The starting design is a nanobody set against a surface-adhesin protein E-like domain-containing protein from an unclassified Syntrophorhabdus. Every structure and outcome here is an in silico prediction, and none has been measured. Residues are numbered sequentially along each chain, with no antibody scheme.

Target: MRLLSGVALLTAILLSVGQAESKEWVNLMSDSDYQYAYEKDSIVHPGKDVVNVWVRRECKDEAARQRVVAGRKEDPVLYKDYRGSKQLIEINCVKRTMDVLSSADYKSNGDTLWSMTFSIRNPDQIPPGSRIDNVADIVCGKE

Starting design: QVQLQESGGGLVQPGGSLRLSCAASGTILGIRSVGWYRQAPGKERELVASIIAGWFIYYAESVEGRFTISRDNVKNTLYLQMNSLKPEDTAMYYCRDKGYDSWGQGTQVTVSS

Here is the predicted structure of the unmutated complex.
């Protein structure tokens, strides 16, 4: 059991301060620009072997955010306040595949910059030992 | 539906570097999985590096630390920066956009002294 039993505590704190605080993001890996996380309370099982979960990547700090924004050529004025991205992914725990159901980019204030929901499914094989394989282990209930 | 064209291959000595490019004719080297594969003579095509779901970068163990995958969404181009090249990296390199189930025609990389 890799998930922390104490994550629900944050939801109670958010109610007291009025934040949008059903969002208990559990940290995953990081890279030079981003901190990755999944939303614990978003995990749902739409079918027998299938798990849906929101994952995000968020700029680690202001320096990282400026590097990311400087490297982004599309819509530079619109993206000046970019903070991170989130995706709803679907993992088949038996076939070890993943698919993106929805994707969104958001600002520091939480507003959506861009979003898309995909109606055509195109699952991809999860490479064993990859970072996404680790996410699958967590959400599929593997110890 | 989407045409992919690799370029940037060539002959290079061991320890050298190459940067492969994969240009797409469509508007989306997208949120779906994109990647680089290679095939040496007499071997099966193998995954070298990929960007899974637009975010999750994977590298084969044999290239991790030496190769870097990236993309430029404005140019609609996927890149593979290959450093510290070894003779065993000699292969035909292909890009793939799994969202469209598309492959490029390949670009040859030959590492030889």
């Amino acid at each position: 059991m890799r998930l922390l039993s104490g994550v629900a505590l944050l939801t109670a704190i958010l109610l007291s301060v009025g934040q949008a605080e059903s969002k208990e993001w559990v940290n995953l890996m990081s890279d030079s620009d981003y901190q990755y996380a999944y939303e614990k309370d978003s995990i749902v099982h739409p079918g027998k072997d299938v798990v849906n979960v929101w994952v995000r990547r968020e700029c680690k700090d202001e320096a990282a955010r400026q590097r990311v924004v400087a490297g982004r050529k599309e819509d530079p004025v619109l993206y000046k306040d970019y903070r991170g991205s989130k995706q709803l992914i679907e993992i088949n725990c038996v076939k070890r595949t993943m698919d993106v159901l929805s994707s969104a980019d958001y600002k520091s204030n939480g507003d959506t910059l861009w979003s898309m929901t995909f109606s055509i499914r195109n699952p991809d094989q999860i490479p064993p030992g990859s970072r996404i394989d680790n996410v699958a282990d967590i959400v599929c209930g593997k110890e | 539906q989407v045409q992919l064209q690799e370029s940037g291959g060539g002959l290079v000595q061991p320890g050298g570097s190459l940067r492969l490019s994969c240009a797409a004719s469509g508007t989306i080297l997208g949120i779906r999985s994109v990647g680089w594969y290679r095939q040496a003579p007499g071997k099966e095509r193998e995954l070298v590096a990929s960007i899974i779901a637009g975010w999750f970068i994977y590298y084969a163990e044999s290239v991790e630390g030496r190769f870097t995958i990236s993309r430029d969404n404005v140019k609609n181009t996927l890149y593979l920066q290959m450093n510290s090249l070894k003779p065993e990296d000699t292969a035909m390199y292909y890009c793939r956009d799994k969202g469209y189930d598309s492959w490029g025609q390949g670009t040859q990389v030959t590492v030889s002294s």

In the binder's CDR1, I31 and R32 cover the target's aromatic W114 and F118, and S33 hydrogen bonds to target D124. CDR2 lies over the target's strands and its loop around P127, with binder W55 spread across the strands. From CDR3, K98 forms a salt bridge with target D124, while framework V74 meets target K73 and E74.

The first mutant combines I31V and A53G. Binder I31 rests on target W114 and F118, while A53 touches target M98 and hydrogen bonds through its backbone to Q87. The modelled interface improves, and this becomes the working design. V31 keeps both aromatic partners and adds target S103, and G53 keeps the backbone bond. Smaller side chains may let the loops settle closer, though neither swap can be credited alone.

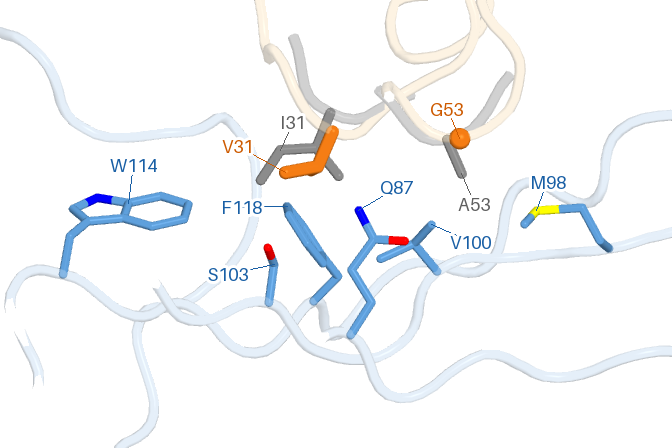
I31V and A53G near target Q87, M98, S103, W114 and F118, with old side chains in gray, new ones in orange and target residues in blue. Here and below, any dashes link polar atoms that lie close in one sampled model; the text goes by what most predictions agree on, which may be fewer bonds.

G30I places a branched hydrophobic side chain where the binder's glycine has no lasting target contact. The modelled interface holds about level, and the swap is set aside. I30 reaches target W114, but binder V74 loses target K73, so one contact may simply offset the other.

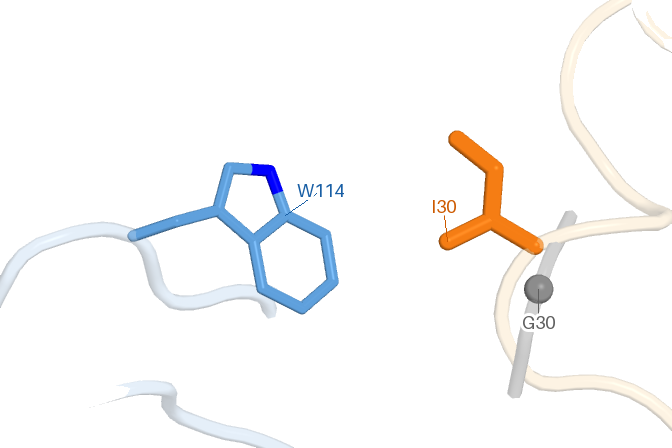
G30I beside target W114.

L29W, V31Q and R32M come together in CDR1. L29 has no regular partner, V31 contacts target S103, W114 and F118, and R32 pairs with target D99, lies against F118 and bonds to the I120 backbone. The modelled interface deteriorates. W29 only grazes target I120, Q31 trades W114 for a hydrogen bond to Q87, and M32 touches just N122. Losing the arginine's polar bonds and some hydrophobic cover is a plausible cause.

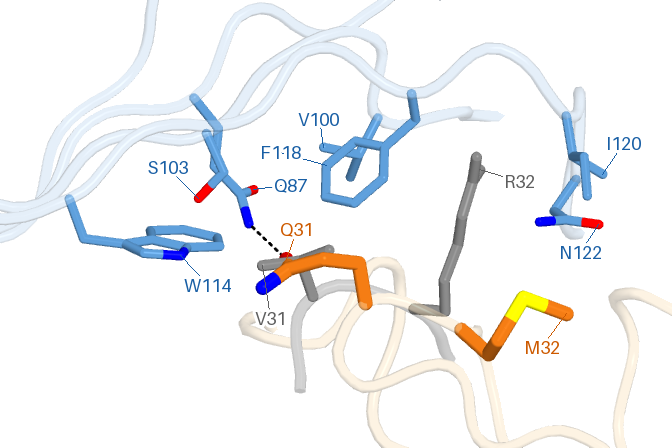
V31Q and R32M among target Q87, S103, W114, F118, I120 and N122.

L29S makes the binder's noncontacting leucine small and polar. The modelled interface improves, and the working design takes on the swap. S29 also stays off the target, yet binder R32 gains a bond to the target V100 backbone, I52 regains target M98, and binder D72 pairs with target K73. The benefit is probably indirect, perhaps through the shape of CDR1.

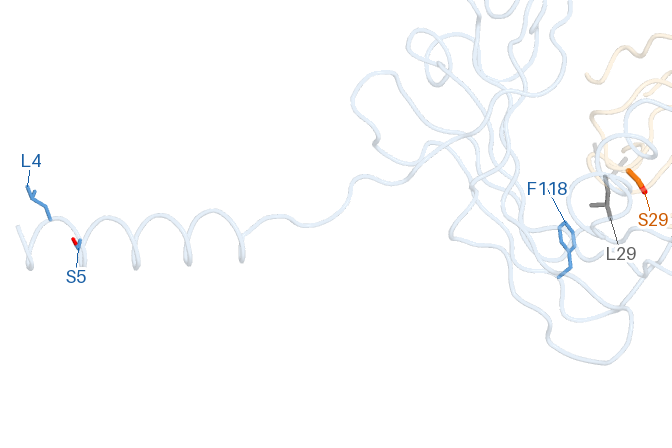
L29S with target L4, S5 and F118.

The next mutant pairs G53S with W55Q. Binder G53 has its backbone bond to target Q87, and W55 spans target Y36, V55 to R57 and S85 to Q87. Here the modelled interface deteriorates sharply. S53 bonds to Q87, while Q55 touches R57 and bonds to R131, covering much less than the tryptophan. Either that lost cover or crowding at position 53 could be responsible.

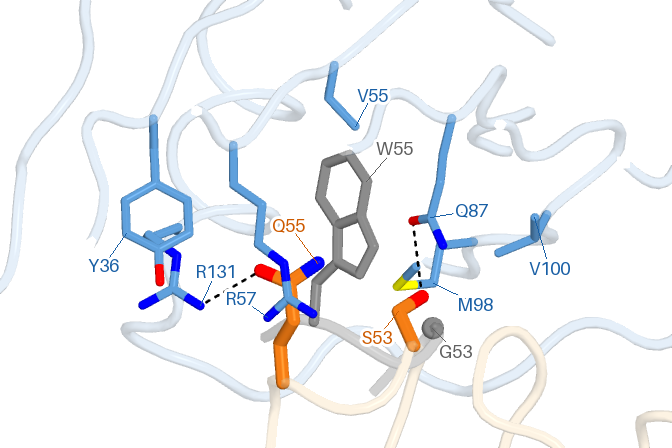
W55Q and G53S with target Y36, V55, R57, Q87 and R131.

S33N and G54D alter a serine that bonds to target D124 and a glycine that brushes target R57. The result is a large deterioration in the modelled interface. N33 still bonds to D124 and D54 bonds to R57 and Q87, but the binder shifts and G53 loses its backbone bond. D54 also lands near target D105, where repulsion between like charges may outweigh the new bonds.

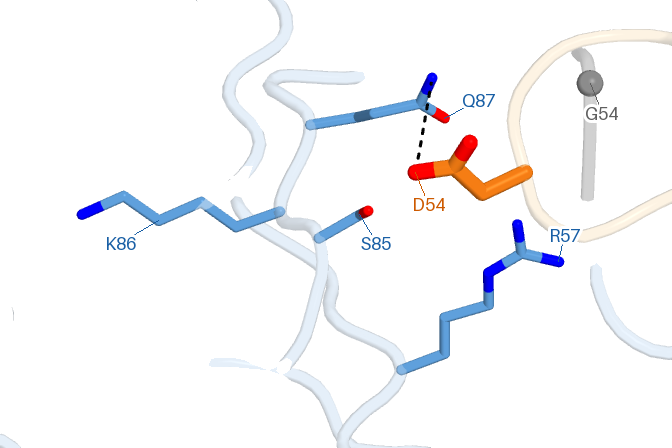
G54D beside target R57, S85, K86 and Q87.

S33H and W55S replace the same D124-bonded serine and the tryptophan lying across the target's strands. The modelled interface deteriorates severely, leaving no reliable placement for the binder. Histidine may be too bulky beside D124, or serine too short to reach the strands, but there are no contacts to decide between them.

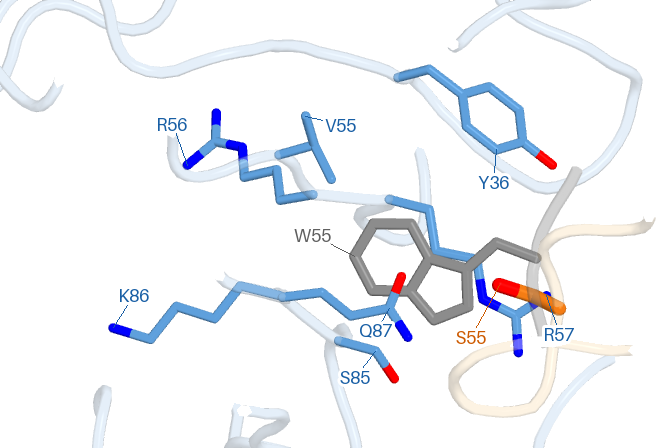
W55S with target Y36, V55, R57 and Q87.

I52K changes a single binder residue, which sits among target M98, P127 and I132. The modelled interface deteriorates greatly, and the prediction cannot settle on a binding position. All three neighbours are nonpolar, so the likely cost is burying a charge among groups that cannot compensate for it.

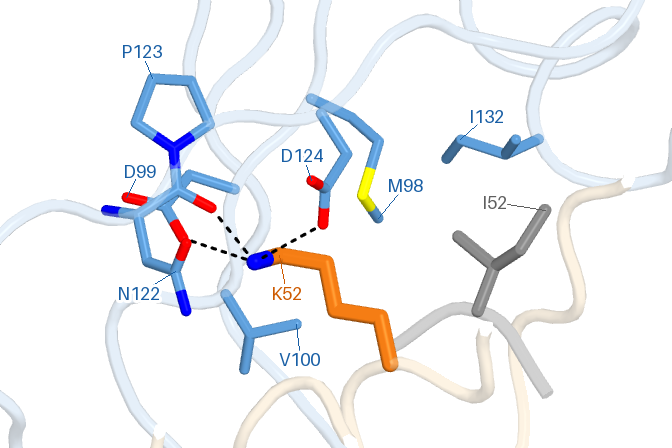
I52K near target M98, V100, D124 and I132.

V31I, R32L and Y58Q make up the next mutant. V31 touches target F118, R32 bonds to target D99 and the V100 and I120 backbones, and Y58 lies against target P127 and S130. The modelled interface deteriorates by a wide margin as the binder moves. I31 loses regular contact, L32 offers only nonpolar contact with V100 and F118, and Q58 scarcely reaches P127. Both the arginine's bonds and the tyrosine's ring may be missed.

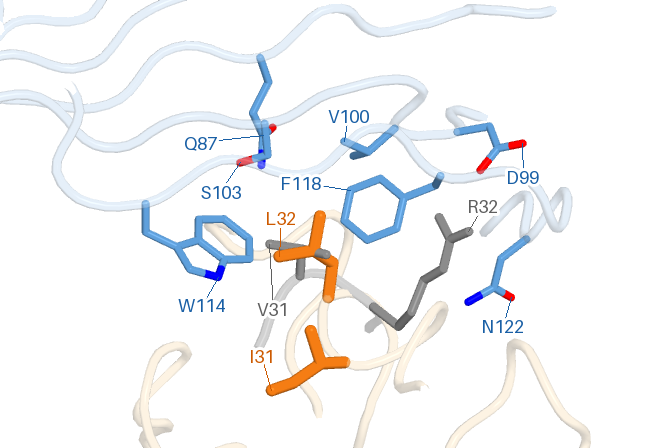
R32L and V31I with target D99, V100, W114 and F118.

I28L rearranges the branching of a CDR1 side chain that has no persistent target contact. The modelled interface improves, so the swap joins the working design. L28 stays clear of the target too, and the contacts do not explain the gain.

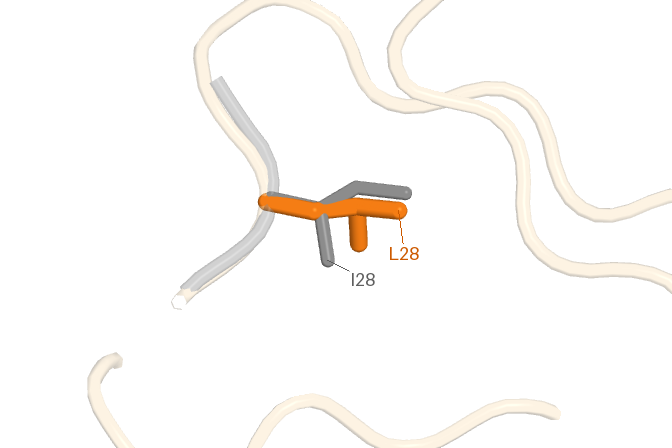
I28L, with no target residue close enough to be drawn.

G30I and W55Q return, now with Y100R. Binder G30 and Y100 make no sustained contact, while W55 still covers the target's strands from Y36 to Q87. The modelled interface improves, and all three swaps are carried forward. I30 meets target W114, Q55 touches R57 and bonds to Q87 and R131, and R100 stays off the target. Binder F56 moves from target Y36 to I89 and M98. No one swap can claim the gain, but position 55 evidently need not be aromatic, which casts suspicion on G53S in the earlier pairing.

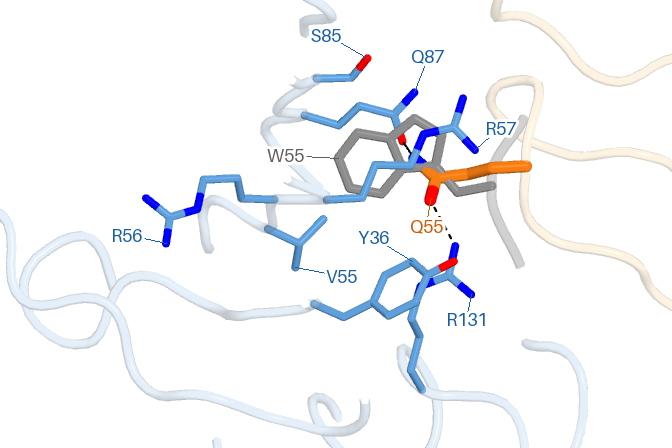
W55Q with target Y36, R57, Q87 and R131.

S33R and K98R change two binder residues that share target D124. S33 hydrogen bonds to it, and K98 forms a salt bridge with it while bonding to N122 and the P123 backbone. The modelled interface deteriorates drastically, with no dependable arrangement of the two proteins. Arginine suits aspartate in charge, but two of them may overcrowd this loop.

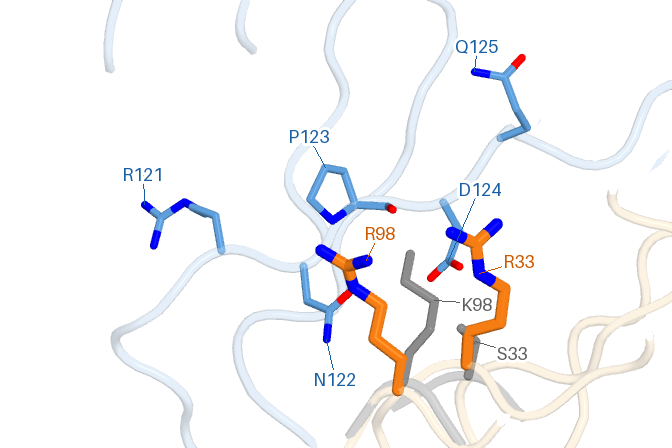
K98R and S33R, laid onto the earlier design's pose, by target N122, P123 and D124.

V31W and R32Y bring large rings into CDR1. V31 nestles among target V100, S103, W114 and F118, and R32 contacts F118, N122 and the I120 backbone. Deterioration of the modelled interface is severe, and the binder's position becomes uncertain. A site that fits valine probably lacks room for tryptophan, and tyrosine may be unable to reproduce the arginine's bonding.

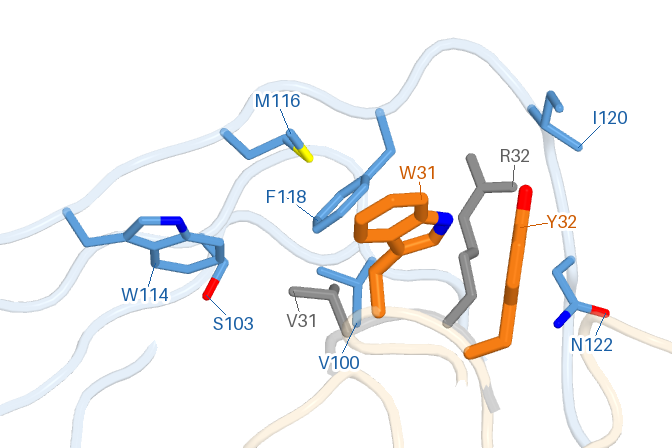
V31W and R32Y among target V100, S103, W114, F118 and I120.

I30P, V31E and F56Y touch two hydrophobic areas. I30 and V31 cover the target's W114 patch, while F56 sits against target I89, M98, R131 and I132. The modelled interface deteriorates steeply. P30 loses W114, E31 bonds to Q87 and S103, and Y56 bonds to Q87 but gives up I89. The new bonds may not repay the cost of burying a charge and a hydroxyl, and proline could also distort CDR1.

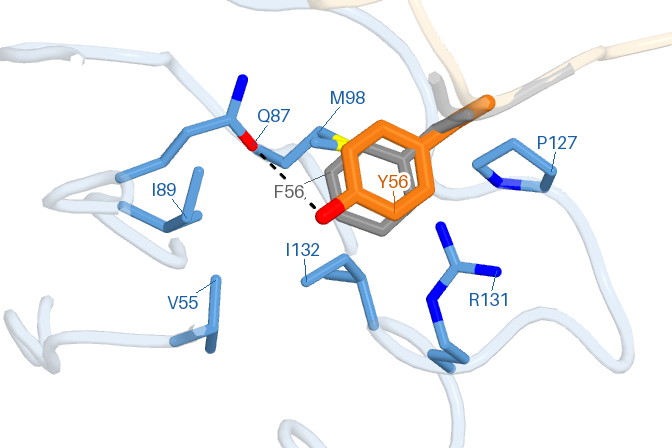
F56Y with target Q87, I89, M98, R131 and I132.

G99A adds a methyl group to a CDR3 glycine that just skims target N122. The modelled interface deteriorates. A99 makes the same faint contact, so the contacts give no explanation. Glycine may permit a backbone shape that helps position the neighbouring K98.

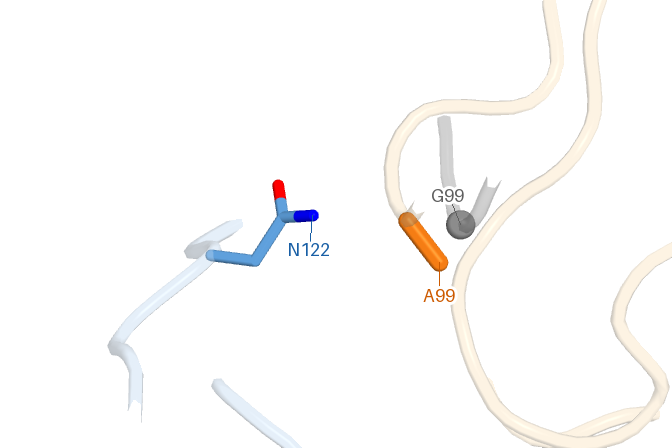
G99A beside target N122.

F56W enlarges the binder's ring against target I89, M98, R131 and I132. The modelled interface is essentially unchanged, and the working design keeps phenylalanine. W56 retains R131 and I132 and exchanges I89 and M98 for Y36, V55 and V135, while binder Q55 rearranges its bonds. The site seems to accept a larger ring without rewarding it.

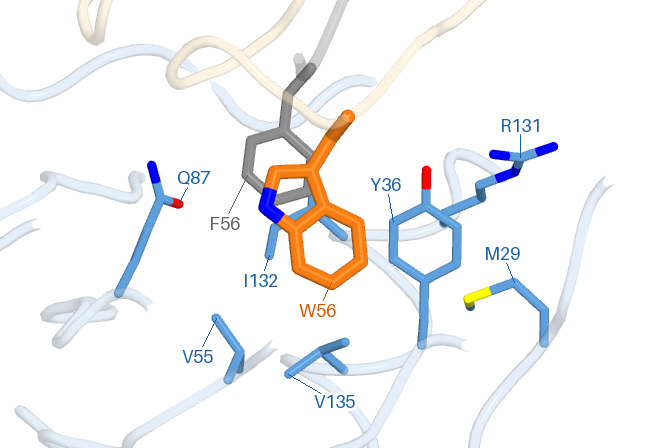
F56W with target Y36, V55, R131, I132 and V135.

K98L and G99N replace the lysine that holds target N122, P123 and D124, along with the glycine at the edge of N122. The modelled interface deteriorates heavily, and no trustworthy complex emerges. Leucine cannot make the salt bridge or side-chain hydrogen bonds, and asparagine may restrict the backbone as alanine perhaps did.

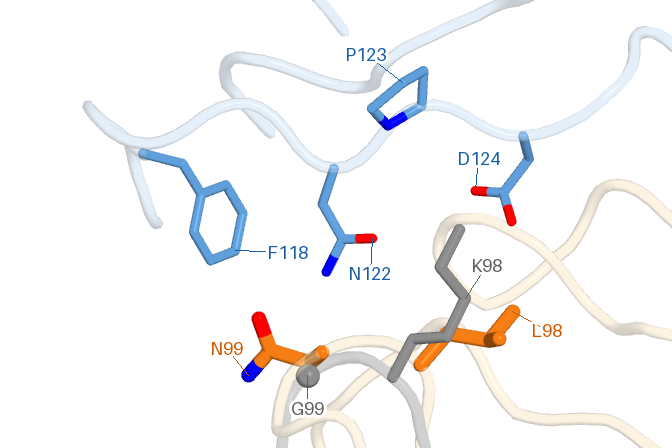
K98L and G99N, laid onto the earlier design's pose, near target F118, N122, P123 and D124.

G53S now comes alone, at the glycine whose backbone bonds to target Q87. The modelled interface deteriorates sharply. S53 bonds to Q87, but binder I30 loses target W114 and F56 loses target I89. Even a small side chain appears to disturb the fit here, consistent with the earlier G53S mutant and with the gain that accompanied A53G.

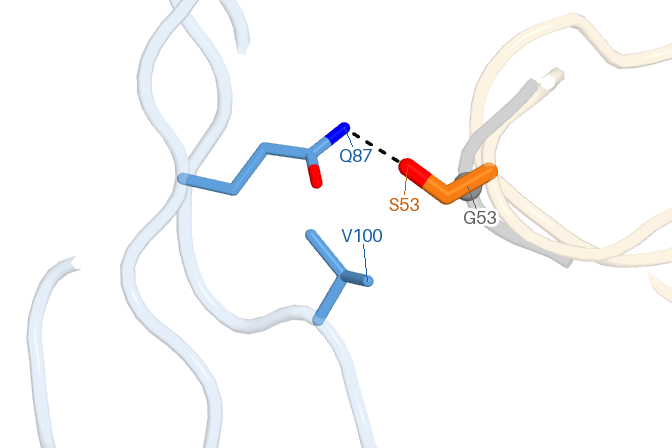
G53S beside target Q87 and V100.

The best design overall is the working design carrying I28L, L29S, G30I, I31V, A53G, W55Q and Y100R. Its modelled interface is confidently predicted and greatly improved over the start.

Final design: QVQLQESGGGLVQPGGSLRLSCAASGTLSIVRSVGWYRQAPGKERELVASIIGGQFIYYAESVEGRFTISRDNVKNTLYLQMNSLKPEDTAMYYCRDKGRDSWGQGTQVTVSS

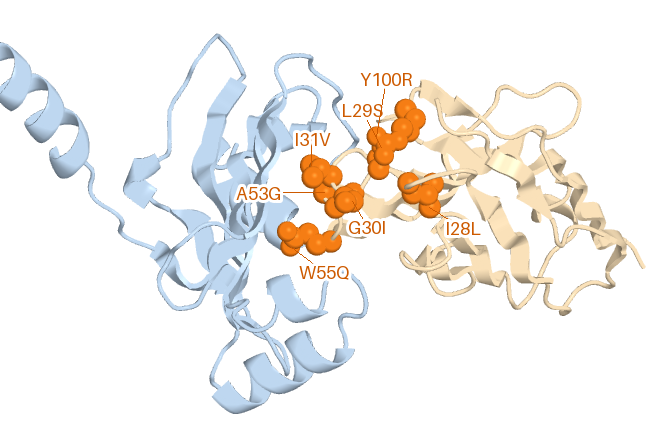
The whole final complex, with the target pale blue, the binder pale orange and side chains that differ from the start as orange spheres.

On this target, the predictions favor compact hydrophobic side chains at binder positions 30 and 31 over target W114 and F118, with arginine at 32 reaching the I120 backbone. They favor a nonpolar residue at 52 and phenylalanine or tryptophan at 56 for the target surface around M98 and I132, with binder Y58 along P127. Glutamine at 55 can link target Q87 and R131, while binder S33 and K98 hold the target loop at D124. Binder L28 and S29 are favored despite making no direct contact.

The predictions argue most directly against a charge at 52 and against replacing glycine with serine at 53 or alanine at 99. With less certainty, since those swaps came in groups, they disfavor bulk or polarity at 31, larger residues at 33, an acid at 54, and losing binder R32 or K98. An added hydrogen bond often accompanies a poorer modelled interface here, so it should be weighed against the close fit it may disturb.